# Designing a minibinder for a carbon storage regulator

The target is the carbon storage regulator from Bacillales.

Target sequence: MLIIGREIGQAVIIGGNVKVTAIQFASKLKLAIEAPDDIPIDRVKPDVVKKLRKNYKIIGDTIQIGDSIKVTILQTETKSLRFAIDAPKEVAIYREELLENKASFNQQPAQIS

Starting binder sequence: SRRRREIKRRFERLLRREEERIRRMSGREGNRFFYDLYKRNFPNEELDDDFFVELYIFFQREFR

Modelled complex:
């Protein structure tokens, strides 16, 4: 499990084709997830790793992306955000700003012309 | 729904007019501006968290 610090509007890229962004809706923290259409995205109950060394608050449900990726929002006592990302070792995880090439997230937006 | 598609088109036009301003915002400022812009222009329209997330993803792709 990898823990990454993020602020509202900041994202991580997982496996080159999944983008996860922390956003705020009114007073709620949400994950906005862009992924290929064939990858299922589900809410599951939080599965907190027993070895969390810091006193984090779990915000909302865990989001499962495909078979093997789980993302949970954690909040520190100072209201700072963390992503807890559980994924196989071979799956690359990067902060979005570290990618020089735009990854193409191939969901076509719905447009009505 | 037809109503939500119409709201998305109108909201896109509003955001396009603010494109240069939004590009200069931090992620937190942009998120707040996005939410406030919706509430100001659609005060009588329901906005649940699922629809807000849908709008946010749609415009992330359109602007970037």
């Amino acid at each position: 499990m990898l823990i990454i610090g993020r602020e509202i509007g900041q994202a991580v890229i997982i496996g080159g084709n999944v983008k996860v962004t922390a956003i705020q809706f009114a007073s709620k923290l949400k994950l906005a997830i862009e992924a290929p259409d064939d990858i299922p995205i589900d809410r599951v109950k939080p599965d907190v790793v027993k070895k969390l060394r810091k006193n984090y608050k779990i915000i909302g449900d865990t989001i499962q992306i495909g078979d093997s990726i789980k993302v949970t929002i954690l909040q520190t006592e100072t209201k700072s955000l963390r992503f807890a990302i559980d994924a196989p070792k071979e799956v690359a995880i990067y902060r979005e700003e570290l990618l020089e090439n735009k990854a193409s997230f191939n969901q076509q937006p719905a447009q009505i012309s | 729904s037809r109503r939500r598609r119409e709201i998305k088109r109108r909201f896109e036009r509003l955001l396009r007019r603010e494109e240069e301003r939004i590009r200069r915002m931090s992620g937190r400022e942009g998120n707040r501006f996005f939410y406030d812009l919706y509430k100001r222009n659609f005060p009588n329209e329901e906005l649940d968290d699922d629809f807000f997330v849908e709008l946010y993803i749609f415009f992330q792709r359109e602007f970037r």

All structures and outcomes here are computed rather than measured, with each effect judged by comparing predicted interfaces.

## Helix 3 and the target's strands

What happens when the binder takes F52→W and R61→T?

Prediction: The mutant comes out far behind the starting design and has no reliable pose. In helix 3, F52 lay against target I23 and F25, while R61 hydrogen-bonded to target Q107. Tryptophan may be too bulky and threonine too short, but their effects cannot be separated.

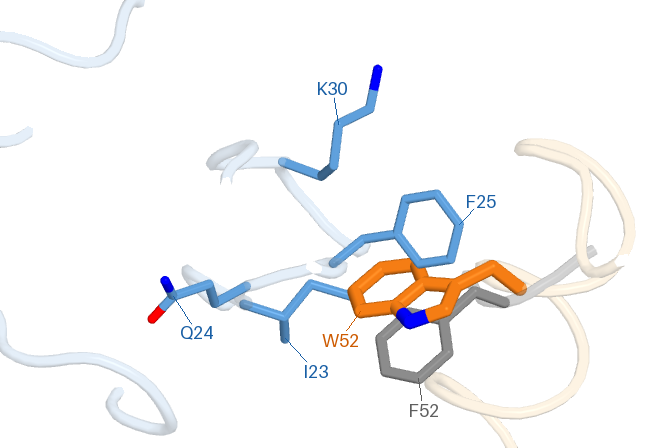
F52→W overlaid on the earlier pose near target I23 and F25, with the old side chain gray, the new one orange and target residues blue. These views use one predicted model apiece and draw its polar contacts as dashes; a bond that most other predictions lack is treated as absent in the text.

How does the binder fare with Y35→F, Y56→T and I57→Y?

Prediction: The calculation strongly disfavors them and cannot place the binder confidently. Y35, in helix 2, covered target F25 and A26. In helix 3, Y56 covered target T21 and I23, and I57 met target A32 and E34. Shrinking one helix 3 side chain while enlarging its neighbor may spoil the fit.

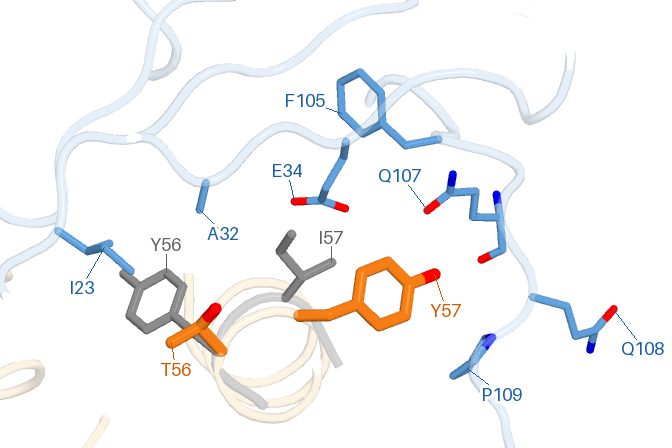
I57→Y and Y56→T overlaid on the earlier pose near target I23, A32 and E34.

What do Q60→K and E62→Q do near the end of helix 3?

Prediction: This mutant comes out ahead and becomes the current lead. Q60 only grazed target K19 and E34, and neither K60 nor position 62, before or after, holds a lasting contact. The pose shifts, and binder R61 stops packing against target Q107. The binder becomes more positive, but no contact explains the gain.

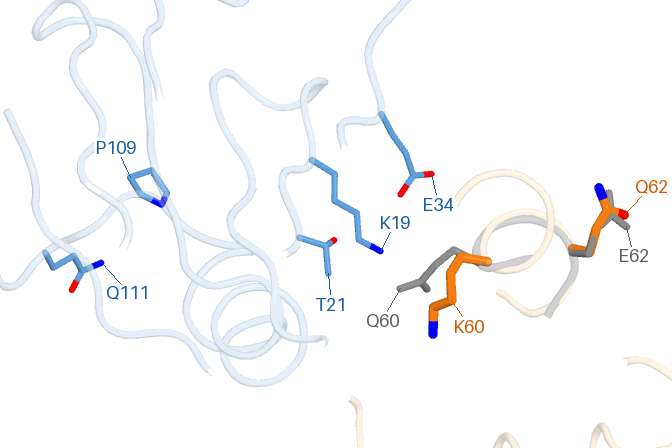
Q60→K and E62→Q with target K19, T21 and E34.

## Around target I8, F25 and E34

Can the binder accommodate N31→Y with D49→Q?

Prediction: The pair falls far behind the current lead, with no dependable pose. N31, in helix 2, nestled against target I8, I23 and Q24 and hydrogen-bonded to the Q24 backbone. D49, in helix 3, formed salt bridges with target K28 and K30. Tyrosine may crowd the first site, and neutral glutamine cannot supply the charge at the second.

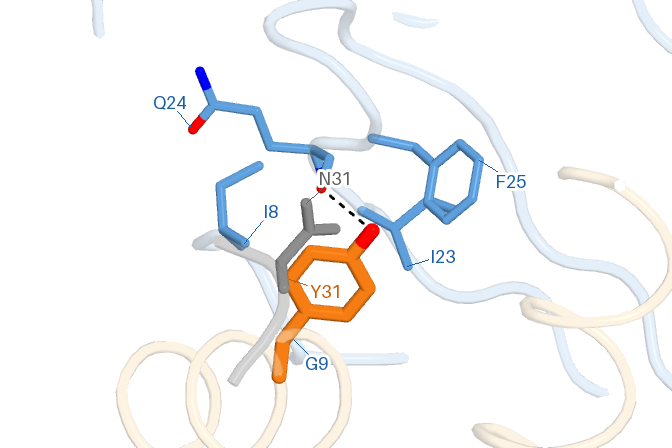
N31→Y with target I8, I23 and Q24.

What if binder R28→V joins F52→V?

Prediction: The calculation heavily disfavors this mutant and leaves its placement uncertain. R28, in helix 2, rested on target I8 and shared a backbone hydrogen bond with it. Valine is a poor helix former, and at 52 it probably covers less of target I23 and F25 than the ring did.

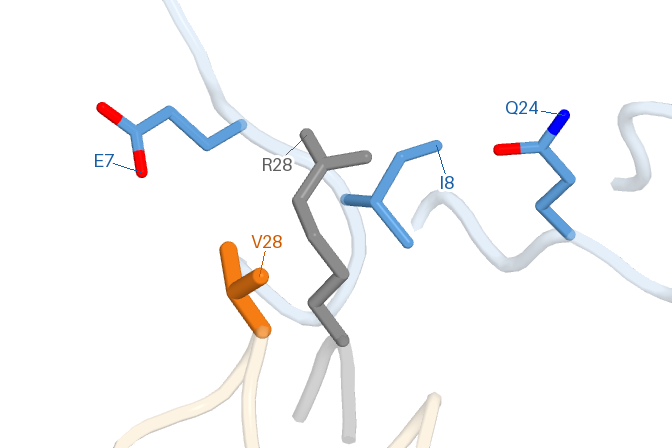
R28→V with target E7, I8 and Q24.

Where do G27→A, D48→E and R61→H leave the binder?

Prediction: They leave it behind the current lead. A27, in helix 2, packs against target G9, which glycine only brushed, and loop position 48 still just skims target F25. H61 turns a faint contact with target E34 into packing and a hydrogen bond. However, binder D50 loses its salt bridge to target R43 and binder Y56 leaves target A32, which may outweigh the gains.

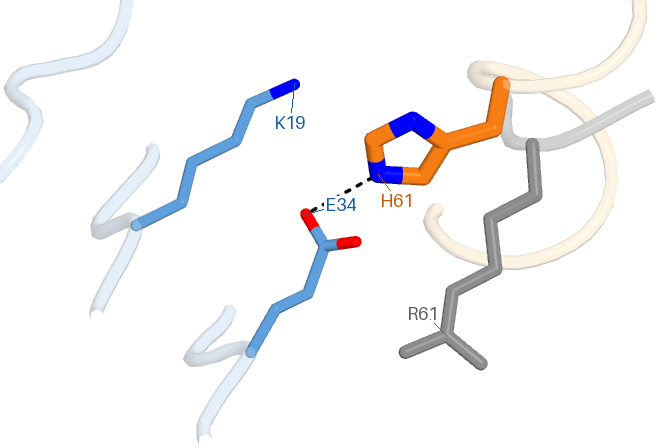
R61→H near target K19 and E34, with the old binder overlaid on the new pose.

How does the binder respond to Y35→W and R61→Y?

Prediction: The mutant trails by a wide margin, and no confident pose emerges. Y35 sat on target F25 and A26, while R61 hardly reached target E34 and A35. A larger ring may fit poorly at 35, though the tyrosine at 61 could equally be responsible.

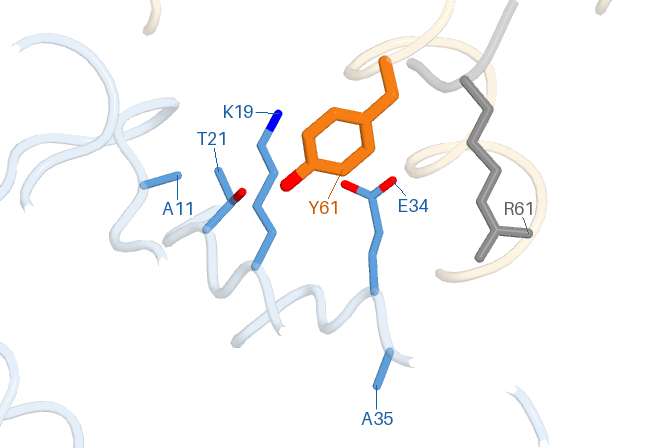
R61→Y overlaid on the earlier pose near target E34 and A35.

What follows from binder R28→V, N31→H and D50→Q?

Prediction: The combination is disfavored. The pose shifts, and V28 lies against target E7 and Q10, without the backbone bond to I8. H31 keeps the asparagine's contacts, including the bond to target Q24, and adds target G9. Neutral Q50, in helix 3, gives up the salt bridge to target R43. The lost polar links are plausible causes.

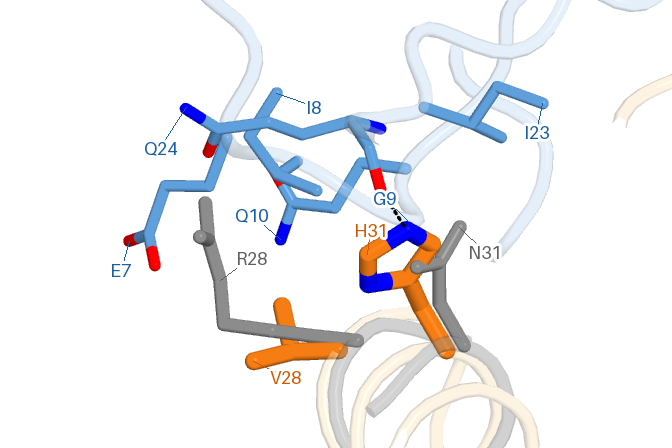
N31→H and R28→V near target E7, I8, Q10 and Q24, with the old binder overlaid on the new pose.

What about binder R28→H, Y35→D and R61→V?

Prediction: This mutant lands far behind and cannot be positioned reliably. It alters the residue on target I8 and the light contact near target E34. It also puts a small charged group where tyrosine covered target F25, which is probably a poor match for that nonpolar surface.

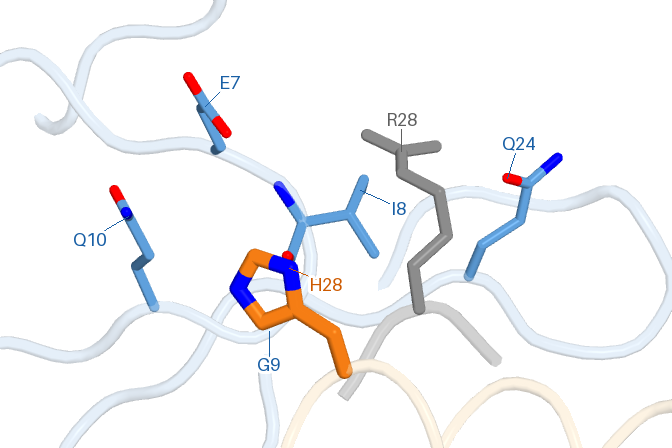
R28→H with target E7, I8 and Q24.

How do two serines in the binder, N31→S and D48→S, compare?

Prediction: They are sharply disfavored, with no trustworthy pose. Since D48 scarcely met target F25, suspicion falls on 31, where serine may be too short to reach the target Q24 backbone. An effect on the binder's own loop remains possible.

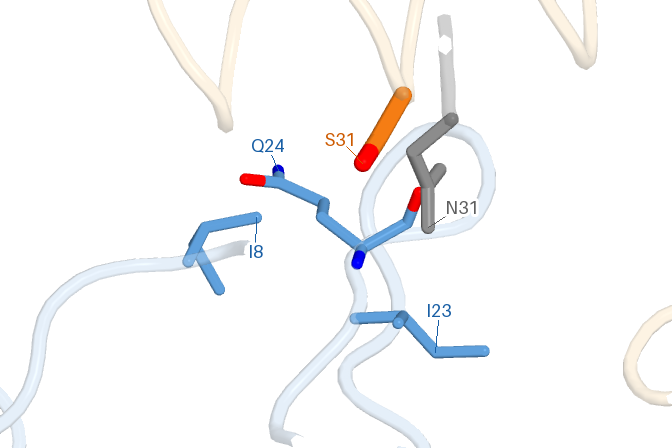
N31→S with target I8, I23 and Q24.

## Around target I23 and A32

What comes of binder R10→E, D36→M and V53→I?

Prediction: The calculation favors this mutant, which becomes the current lead. Positions 10 and 36, in helices 1 and 2, have no steady target contact before or after. In helix 3, V53 touched target K30 and A32, whereas I53 keeps only A32. Binder D49 also loses its bridge to target K28, and binder Y56 leaves target A32. The contacts do not account for the gain, though methionine and isoleucine generally suit helices better than the residues they replace.

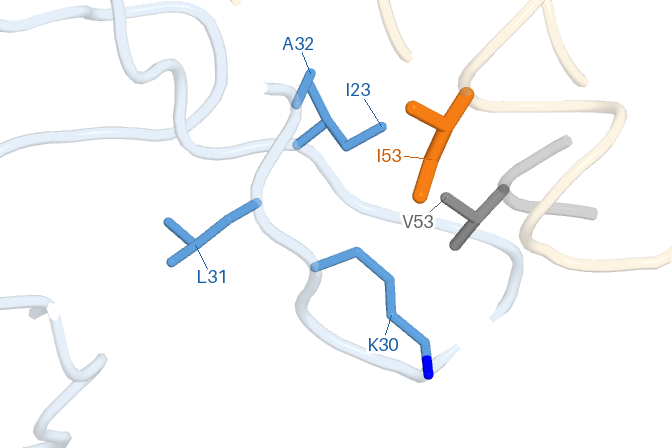
V53→I with target I23, K30 and A32.

What is the effect of binder G27→P, D50→E and Y56→L?

Prediction: The mutant drops far behind, without a credible pose. G27 lay lightly beside target I8 and G9, D50 paired with target R43, and Y56 rested on target I23. Glutamate keeps the charge but changes the reach, and leucine may not replace a broad ring. No single cause is isolated.

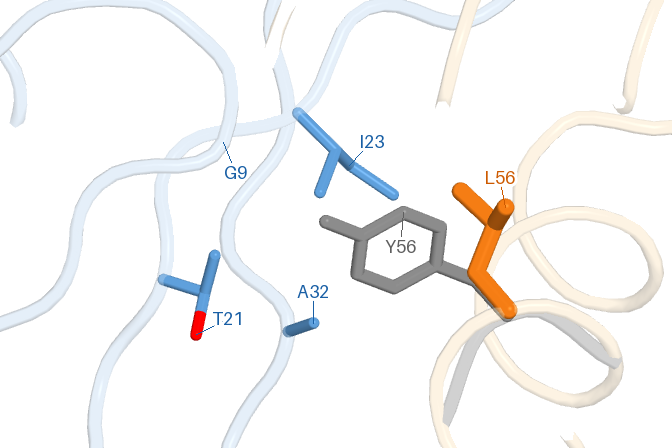
Y56→L overlaid on the earlier pose near target T21, I23 and A32.

## The target's G9 loop and F25 face

And if binder G27→P is paired with F59→Y?

Prediction: The calculation disfavors the pair by a large margin. P27 packs against target G9, while position 59, in helix 3, has no lasting target contact with either ring. These contacts leave the drop unexplained.

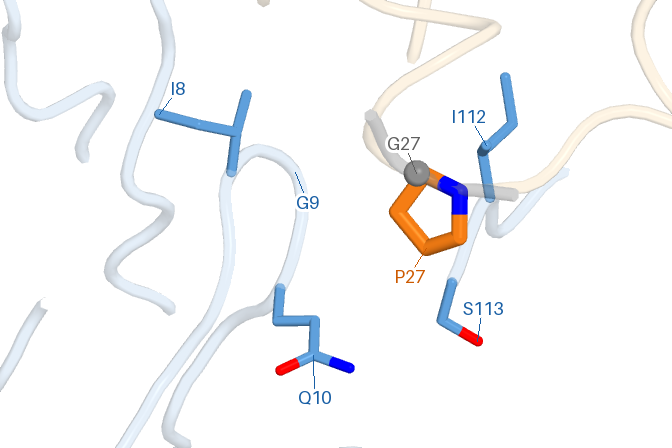
G27→P with target I8, G9 and Q10.

What do K8→R, R28→Q and L47→F do to the binder?

Prediction: They put it far behind the current lead. Position 8, in helix 1, still has no steady contact, Q28 preserves the packing and backbone bond with target I8, and loop residue F47 meets target F25 as leucine did. Binder D49 regains target K28 and binder I53 reaches target F25, but binder F52 loses target I23. That loss may matter, though the cause is uncertain.

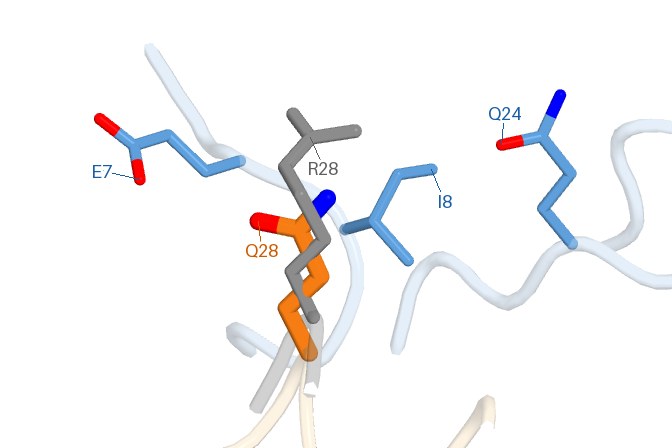
R28→Q with target E7, I8 and Q24.

How do binder F52→Y and I57→T perform?

Prediction: The pair is strongly disfavored, and its pose is unresolved. Both replacements bring a hydroxyl to a packing site, at 52 against target I23 and F25, and at 57 against target A32 and E34. Burying these groups without hydrogen-bond partners could be costly.

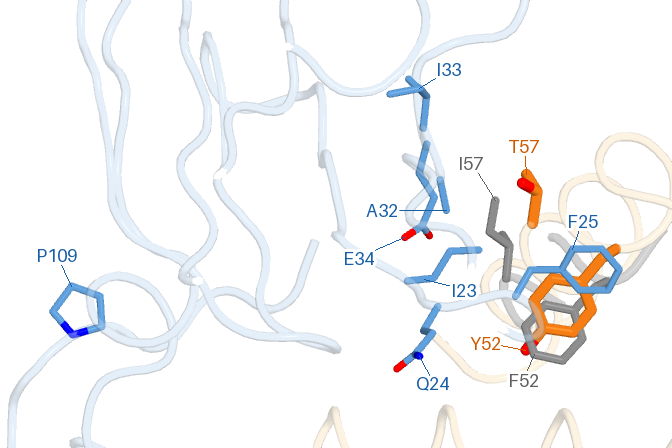
I57→T and F52→Y with target I23, F25, A32 and E34.

What happens with binder G27→P, F34→V and F59→Y?

Prediction: This mutant comes out far ahead and becomes the current lead. P27 packs against target G9, while positions 34 and 59 have no steady target contact before or after. Binder Y56 regains target A32, binder K60 hydrogen-bonds to the target G9 backbone and forms a salt bridge with target E96, and binder R64 no longer sits near the like-charged target K19.

The earlier G27→P and F59→Y mutant fell far behind the same lead, so F34→V makes the difference in this background. A smaller side chain in helix 2 may let the binder's helices settle differently. Whether it helps alone is untested.

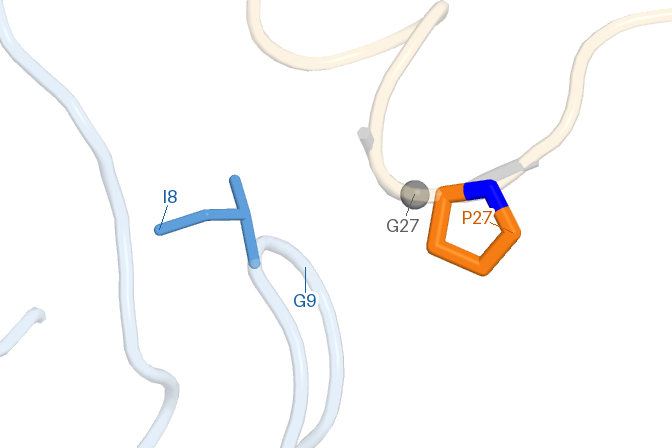
G27→P with target I8 and G9.

## What this target wants

This last mutant is the best overall, far ahead of the start in the prediction and with a confidently modelled interface. It carries R10→E, G27→P, F34→V, D36→M, V53→I, F59→Y, Q60→K and E62→Q.

Final binder sequence: SRRRREIKREFERLLRREEERIRRMSPREGNRFVYMLYKRNFPNEELDDDFFIELYIFYKRQFR

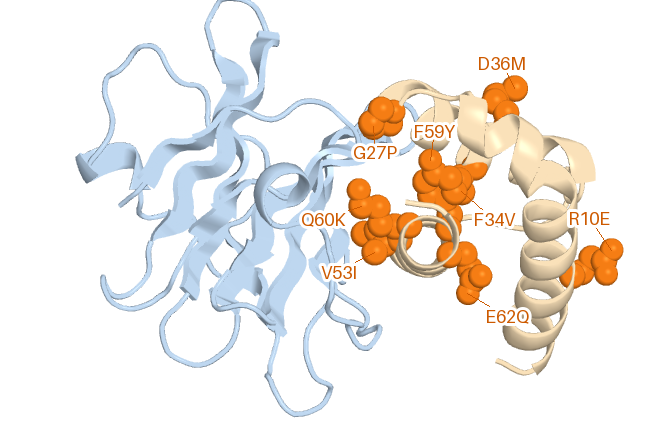
The final complex, with the target pale blue, the binder pale orange and side chains that differ from the start as orange spheres.

The predictions favor nonpolar cover for target I23, F25 and A32, supplied by binder Y35, F52 and Y56 with the aliphatic L47, I53 and I57. Beside the target's I8 loop, they favor binder R28 with its backbone bond, and a compact polar residue at 31, preferably asparagine, bonding to the target Q24 backbone. Around the edges they favor opposite charges: binder D49 with target K30, K60 with target E96, and R61 with target E34.

The predictions argue against resizing the interface rings, adding polar groups to the nonpolar patch, or neutralizing binder D49 and D50, although each was tested only alongside other replacements. Binder P27 and Y59 are favored only in the company of V34, so residues with no target contact deserve attention too.